A minibinder against a bacterial toxin

The target is a bacterial toxin, or possibly one domain of it. Its binding site combines strands, helices and loops, offering nonpolar side chains, acidic groups and accessible backbone. The binder is a helical miniprotein of 92 residues. All structures and binding effects described here are computed, and none has been measured.

Target sequence: MRFNWNNEKNEKLKKTRGISFEDIVIAAENGNILDILENKSKEYKNQVILAVKFKNYIYAVPTVITENEFFLKTIFPSRKLTAKYLN

Starting binder: QEQEEEEDEGEEEAAEEDEEEMLEEMREVVREAVRNGSRSLREAQRRFTYIFLRFALRYLGNRRIRRRFRRLYLRGLRVLERRVRAAQRRRQ

This is the structural model for those sequences.
Amino acid sequence: MRFNWNNEKNEKLKKTRGISFEDIVIAAENGNILDILENKSKEYKNQVILAVKFKNYIYAVPTVITENEFFLKTIFPSRKLTAKYLN
Amino acid sequence: QEQEEEEDEGEEEAAEEDEEEMLEEMREVVREAVRNGSRSLREAQRRFTYIFLRFALRYLGNRRIRRRFRRLYLRGLRVLERRVRAAQRRRQ
């Protein structure tokens, strides 16, 4: 079991959002993956949302789960998750 | 209003069994990391996260149970760090 991702998406995230999938790995190493939640999208039943603490904010990380990996799709900040997990 | 004295086989019973399994998996990771020294600490920390997520997935509808798993995982991280660092000191 391991984290994986699309490298081109990762480079775009670094440039446009100042956060990367490597930051999610570091969060995992530091105990900052706070929860795992259902993805409400009906099209993607195998996807979950990782609630990840980074720089005092919570990011949502849509993730596809297979037998051997957590495939990280993207990273976006979440006001809703920040209110739920940091107050 | 007399109730049978039966073991409750609901979600709580399953969670207790899963907690024991989770602890055993984490103990095995600690044993391997102690044997392999400091180069393995970051890898062991990631493996703890994978263990936490795998058990938490079983309880997507129950945040209270996922919170219990997270507490075990965080305590385990502290134990892991202490054990690996103590083993490093004994080797020096």
């Amino acid at each position: 079991m391991r984290f994986n991702w699309n490298n081109e998406k990762n480079e775009k995230l670094k440039k446009t959002r100042g956060i990367s999938f490597e930051d999610i790995v570091i969060a995992a190493e530091n105990g900052n993956i706070l929860d795992i939640l259902e993805n409400k999208s009906k099209e993607y039943k195998n996807q979950v949302i990782l609630a990840v603490k980074f720089k005092n904010y919570i990011y949502a990380v849509p993730t596809v789960i297979t037998e051997n990996e957590f495939f990280l799709k993207t990273i976006f900040p979440s006001r809703k998750l920040t209110a739920k997990y940091l107050n | 209003q007399e109730q049978e004295e039966e073991e409750d086989e609901g979600e709580e019973e399953a969670a207790e069994e899963d907690e024991e399994e989770m602890l055993e998996e984490m103990r095995e990771v600690v044993r391997e990391a102690v044997r392999n020294g400091s180069r393995s600490l970051r890898e062991a920390q990631r493996r703890f996260t994978y263990i936490f997520l795998r058990f938490a997935l079983r309880y997507l509808g129950n945040r209270r149970i996922r919170r219990r798993f997270r507490r075990l995982y965080l305590r385990g991280l502290r134990v892991l760090e202490r054990r690996v660092r103590a083993a490093q000191r004994r080797r020096q």

At the start, the binder's second helix lies across target F3, A28, E29 and I36. The following loop reaches target E38, and the third helix runs beside target G31 to I36. Each mutant makes one or more swaps in the incumbent, the best binder so far, and is compared with it.

1. Y50I+R66F+Y73I is predicted to disfavor binding strongly. In the incumbent, Y50 rests on target M1, R2 and F3, R66 forms a salt bridge with target D35, and Y73 lies against target G31. Each also hydrogen-bonds to target backbone, which the new side chains cannot do. The mutant has no reliable modelled pose, and the loss cannot be assigned to any one swap.

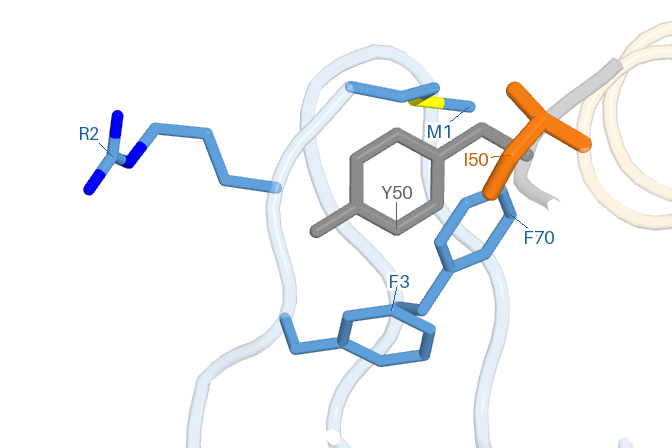
Y50I beside target M1, R2, F3 and F70, with the old side chain gray, the new one orange and target residues blue. These views use one predicted model apiece and draw its polar contacts as dashes; the discussion ignores those that don't recur across predictions.

2. Y73W is expected to bind far more tightly, and becomes the incumbent. This third-helix position gives up a hydrogen bond to the backbone of target A28, keeps target G31 and gains I33. Binder F52 and L53 also meet target I33, although some packing elsewhere is lost. The broader indole ring plausibly covers this target loop better than tyrosine does.

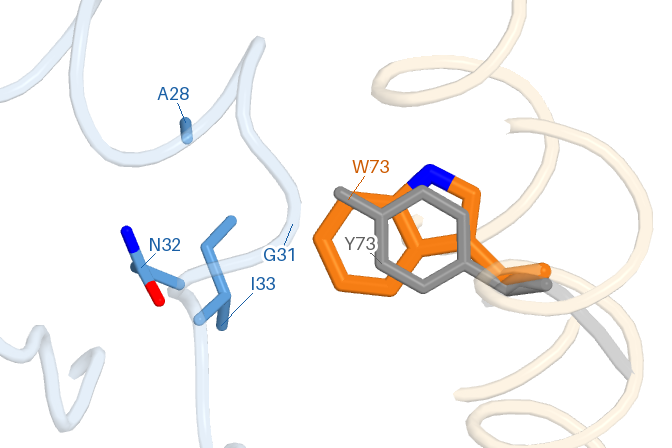
Y73W beside target A28, G31, N32 and I33.

3. As for R70E, the binder is predicted to end up binding far worse. R70, in the third helix, hydrogen-bonds to the backbone of target G31 and I33 and lies against L34. The mutant cannot be placed with confidence. Glutamate has no donor for backbone carbonyls, and its charge probably suits this acidic neighborhood poorly.

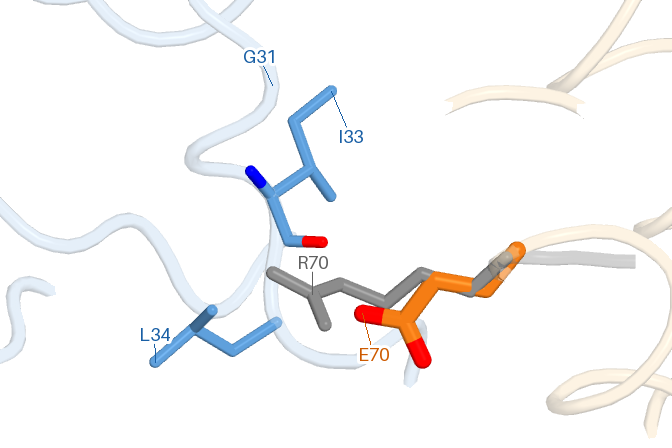
R70E beside target G31, I33 and L34.

4. Binding after L60E is computed to be much weaker. From the binder's loop, leucine nestles against target I36 and E38, whereas glutamate only grazes target E38 and V48. Lost nonpolar packing is a likely cause, perhaps compounded by repulsion from E38.

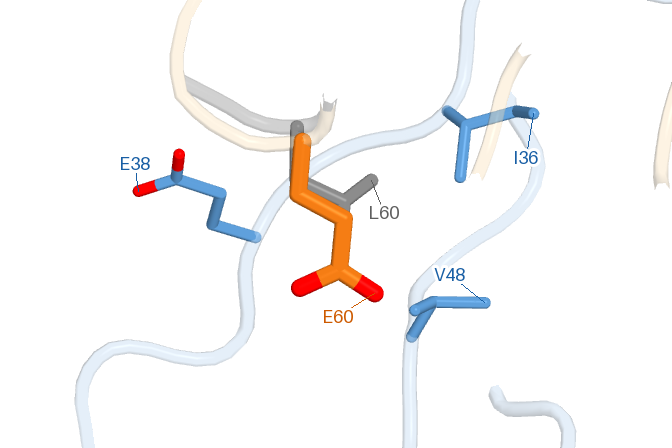
L60E beside target I36, E38 and V48.

5. The predicted effect of R70A is that binding gets much weaker. Alanine keeps none of arginine's contacts with target G31, I33 and L34. Since it introduces no negative charge, the result suggests that the arginine's own interactions are valuable.

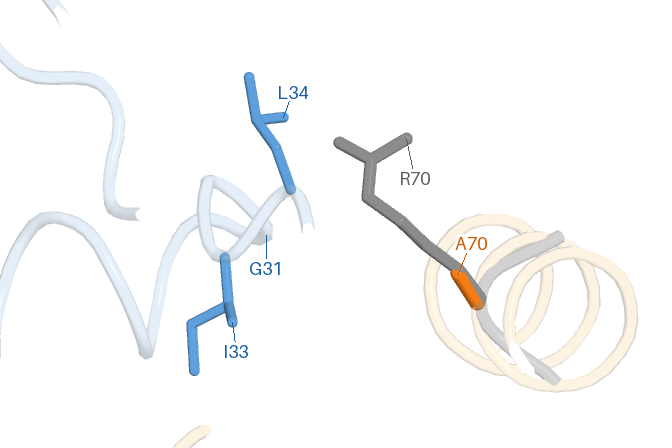
R70A beside target G31, I33 and L34.

6. R70Y is predicted to disfavor binding. Tyrosine retains the backbone hydrogen bond to target G31 and the packing against L34, but loses the bond to I33. Binder R67 gains a bond to the backbone of target L34. This partial replacement may explain why the penalty is milder than with alanine or glutamate.

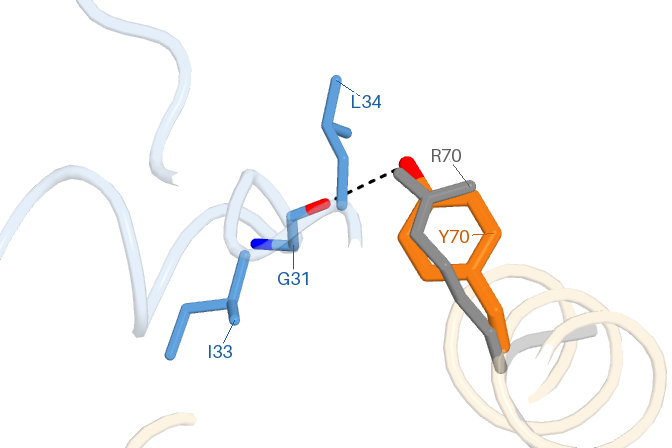
R70Y beside target G31, I33 and L34.

7. A56R is expected to bind far more loosely than the incumbent. The second-helix alanine only brushes target I36, and the mutant has no dependable pose. A light contact need not mean spare room, and arginine may be too large to fit here.

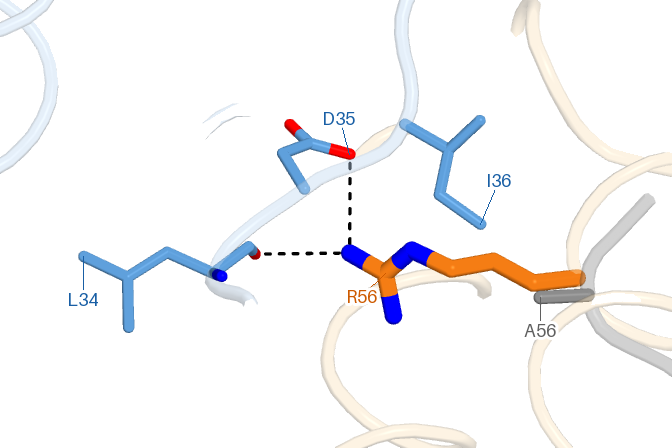
A56R beside target L34, D35 and I36.

8. With L60P+L74F+L77K, the modelled binder ends up binding far worse. Proline keeps the loop's contact with target E38 but loses I36. In the third helix, F74 meets target G31 as leucine did, and K77 settles on target N30, which leucine only skimmed. Binder Q45 also loses its packing against target E29. The loop swap is a reasonable suspect, but its effect is not isolated.

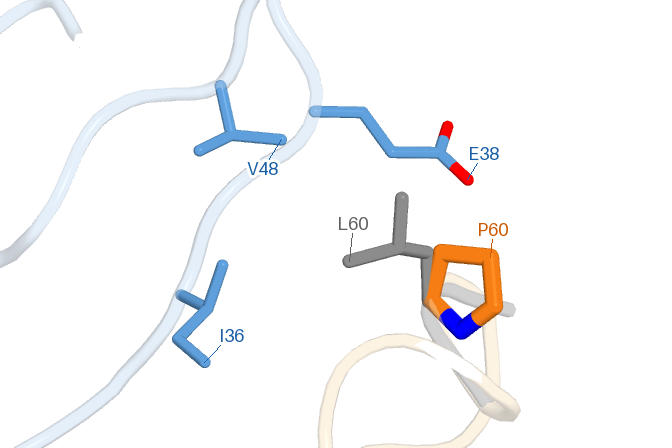
L60P beside target I36, E38 and V48.

9. Predicted binding after L60N+R66S+L74V is much weaker. N60 makes only glancing contact with target I36, E38 and V48, and V74 nearly parts from target G31. S66 loses both the salt bridge to target D35 and the hydrogen bond to the backbone of I36. Any of these losses could contribute.

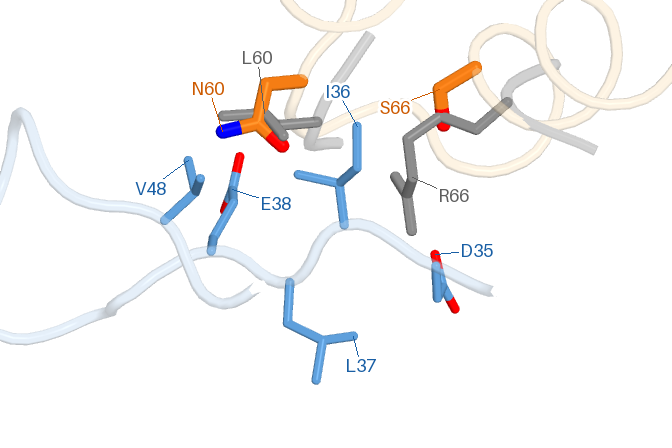
L60N and R66S beside target D35, I36, L37, E38 and V48.

10. The expected effect of A56E is that binding gets much weaker. Glutamate replaces a methyl group at the edge of target I36, and no trustworthy pose emerges. Since both charges fare badly here, bulk or the cost of burying a charge is a likelier cause than its sign.

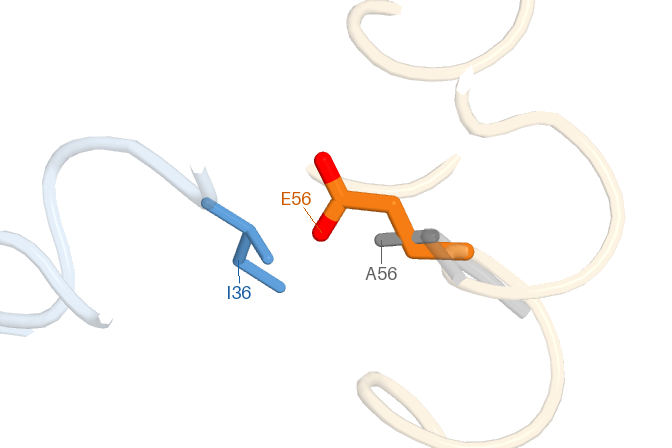
A56E beside target I36.

11. L57A has a roughly neutral predicted influence on binding, and is not carried forward. The second-helix leucine contacts target I36, V48, I65 and F70, while alanine scarcely reaches I36 and I65. Binder L53 also loses its packing against target I36. The contacts do not explain why this costs so little.

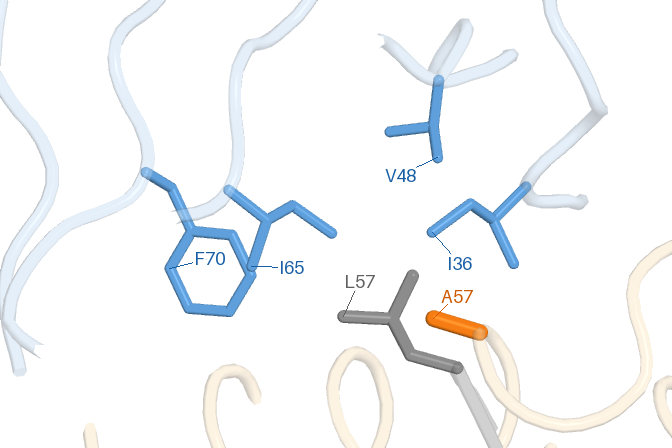
L57A beside target I36, V48, I65 and F70.

12. R70Q is predicted to bind more loosely than the incumbent. Glutamine hydrogen-bonds to the backbone of target I33 and L34, but gives up the bond to G31 and the packing against L34. Like tyrosine, it appears to do part of arginine's work by engaging the backbone.

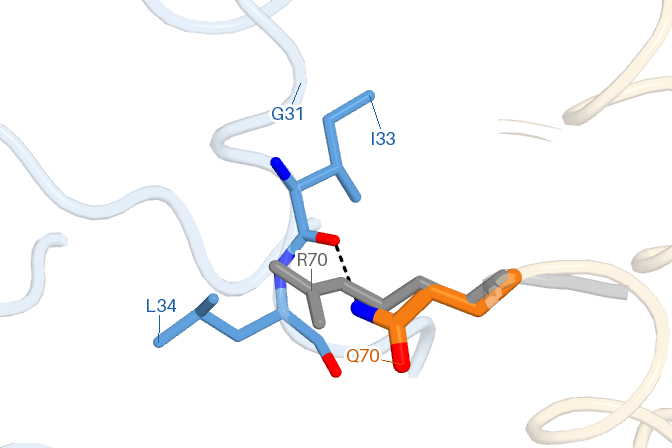
R70Q beside target G31, I33 and L34.

13. As for L57N+L60V+R70Q, the binder is computed to end up binding far worse. The swaps put a polar amide against target I36, V48, I65 and F70, shorten the loop side chain, and repeat a change that is unfavorable alone. No reliable pose results, and the shares of L57N and L60V are unknown.

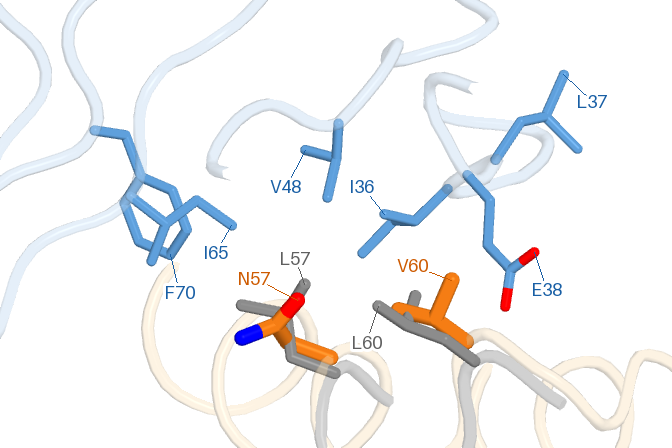
L57N and L60V beside target I36, E38, V48, I65 and F70.

14. Binding after R27A+F48V+T49A is predicted to be stronger, and all three swaps join Y73W in the incumbent. Binder positions 27, in the first helix, and 48, in the second, make no lasting target contact before or after. A49 stays against target A28 but loses threonine's hydrogen bond to that backbone and its contact with target F3. Binder R46 gains packing against target V25. The helix may seat a little differently, but the contacts give no clear explanation, and no single swap can take the credit.

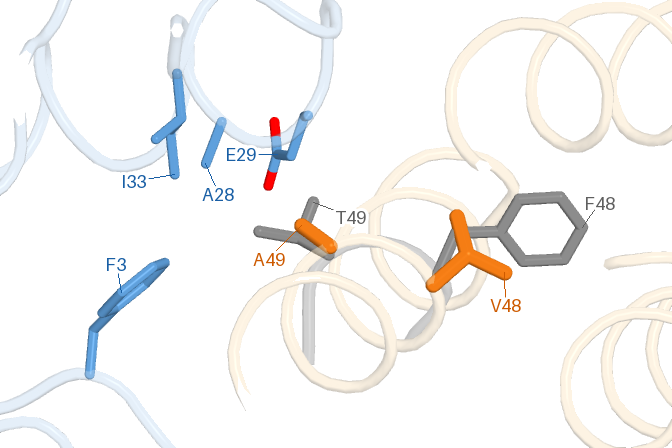
T49A and F48V beside target F3, A28, E29 and I33.

15. The expected effect of F52Y is that binding gets neither stronger nor weaker, so the incumbent keeps phenylalanine. That second-helix ring now touches target I33 only lightly, and tyrosine lies against it more fully. The added contact brings no evident benefit.

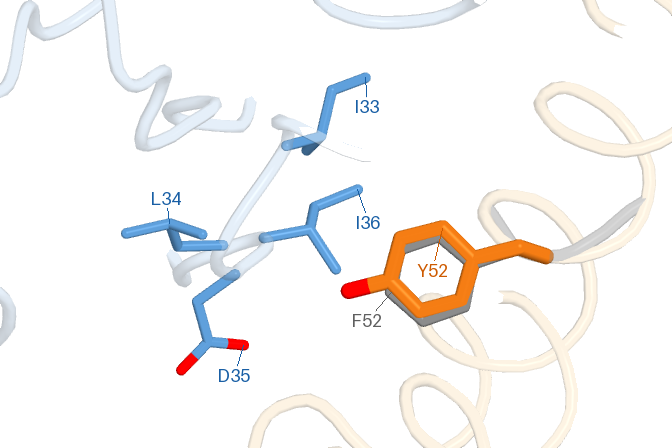
F52Y beside target I33, L34, D35 and I36.

16. L60N is predicted to disfavor binding strongly. Asparagine loses target I36 and keeps only a faint contact with E38. A new hydrogen bond from binder R42 to target N30 and a salt bridge from binder R63 to target D35 do not compensate. Because asparagine is uncharged, lost nonpolar packing is the explanation that best fits both this swap and L60E.

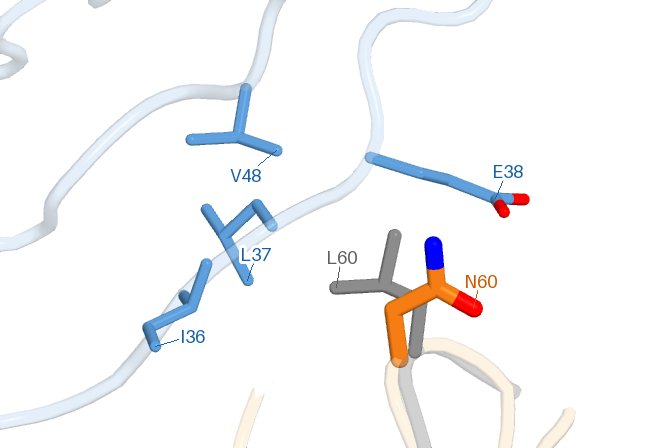
L60N beside target I36, L37, E38 and V48.

17. Y50R+L53N+L77A is expected to bind far more loosely than the incumbent. Binder Y50 and L53 together cover target F3 and F70, with Y50 also reaching target M1 and R2, and L53 target I33 and I36. Binder L77 merely skims target E29 to G31. The mutant has no convincing pose. Charged and polar replacements probably suit the nonpolar patch poorly, though the swaps are not tested separately.

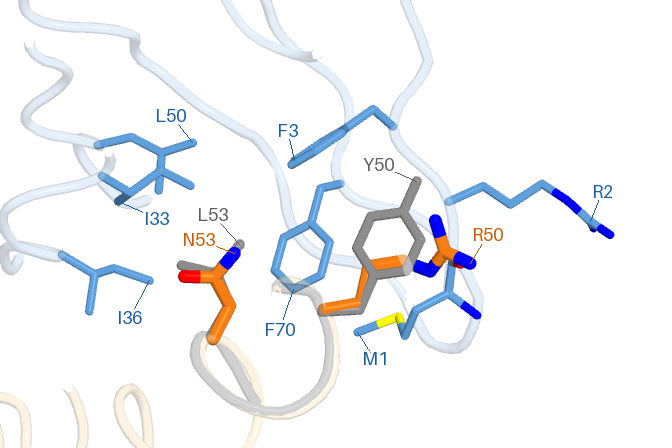
Y50R and L53N, laid onto the earlier design's pose, beside target M1, R2, F3, I33, I36 and F70.

The best design overall carries R27A+F48V+T49A+Y73W and is predicted to bind far better than the start.

Final binder: QEQEEEEDEGEEEAAEEDEEEMLEEMAEVVREAVRNGSRSLREAQRRVAYIFLRFALRYLGNRRIRRRFRRLWLRGLRVLERRVRAAQRRRQ

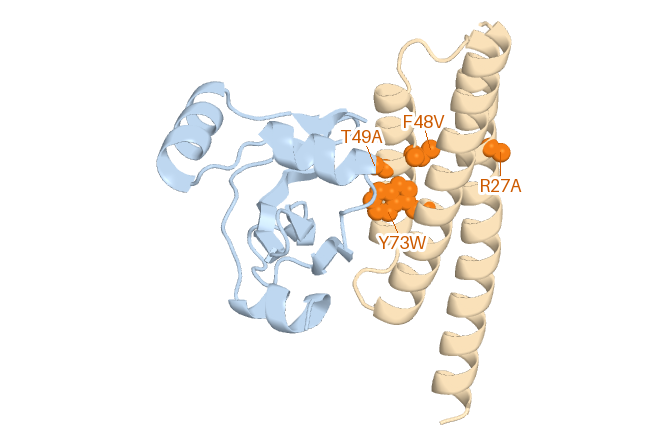
The whole final complex, with the target pale blue, the binder pale orange and side chains that differ from the start as orange spheres.

The predictions favor a binder that covers this target's nonpolar side chains while hydrogen-bonding to its exposed backbone. The clearest preferences are tryptophan at binder position 73 over target G31 and I33, arginine at 70 along target G31 to L34, and leucine at 60 against target I36 and E38. Alanine is preferred at 56, and binder A27, V48 and A49 are favored as a set.

Binder Y50 and L53 on target F3 and F70, and binder R66 at target D35, look worth keeping, though the evidence comes only from combined swaps. Binder R42 and R46 pair with target E29 in the model but are untested. Position 57 tolerates alanine, and 52 tolerates tyrosine. The predictions argue against long charged side chains at 56, polar ones at 60, and replacing R70, especially with a side chain that cannot donate a hydrogen bond to the target backbone.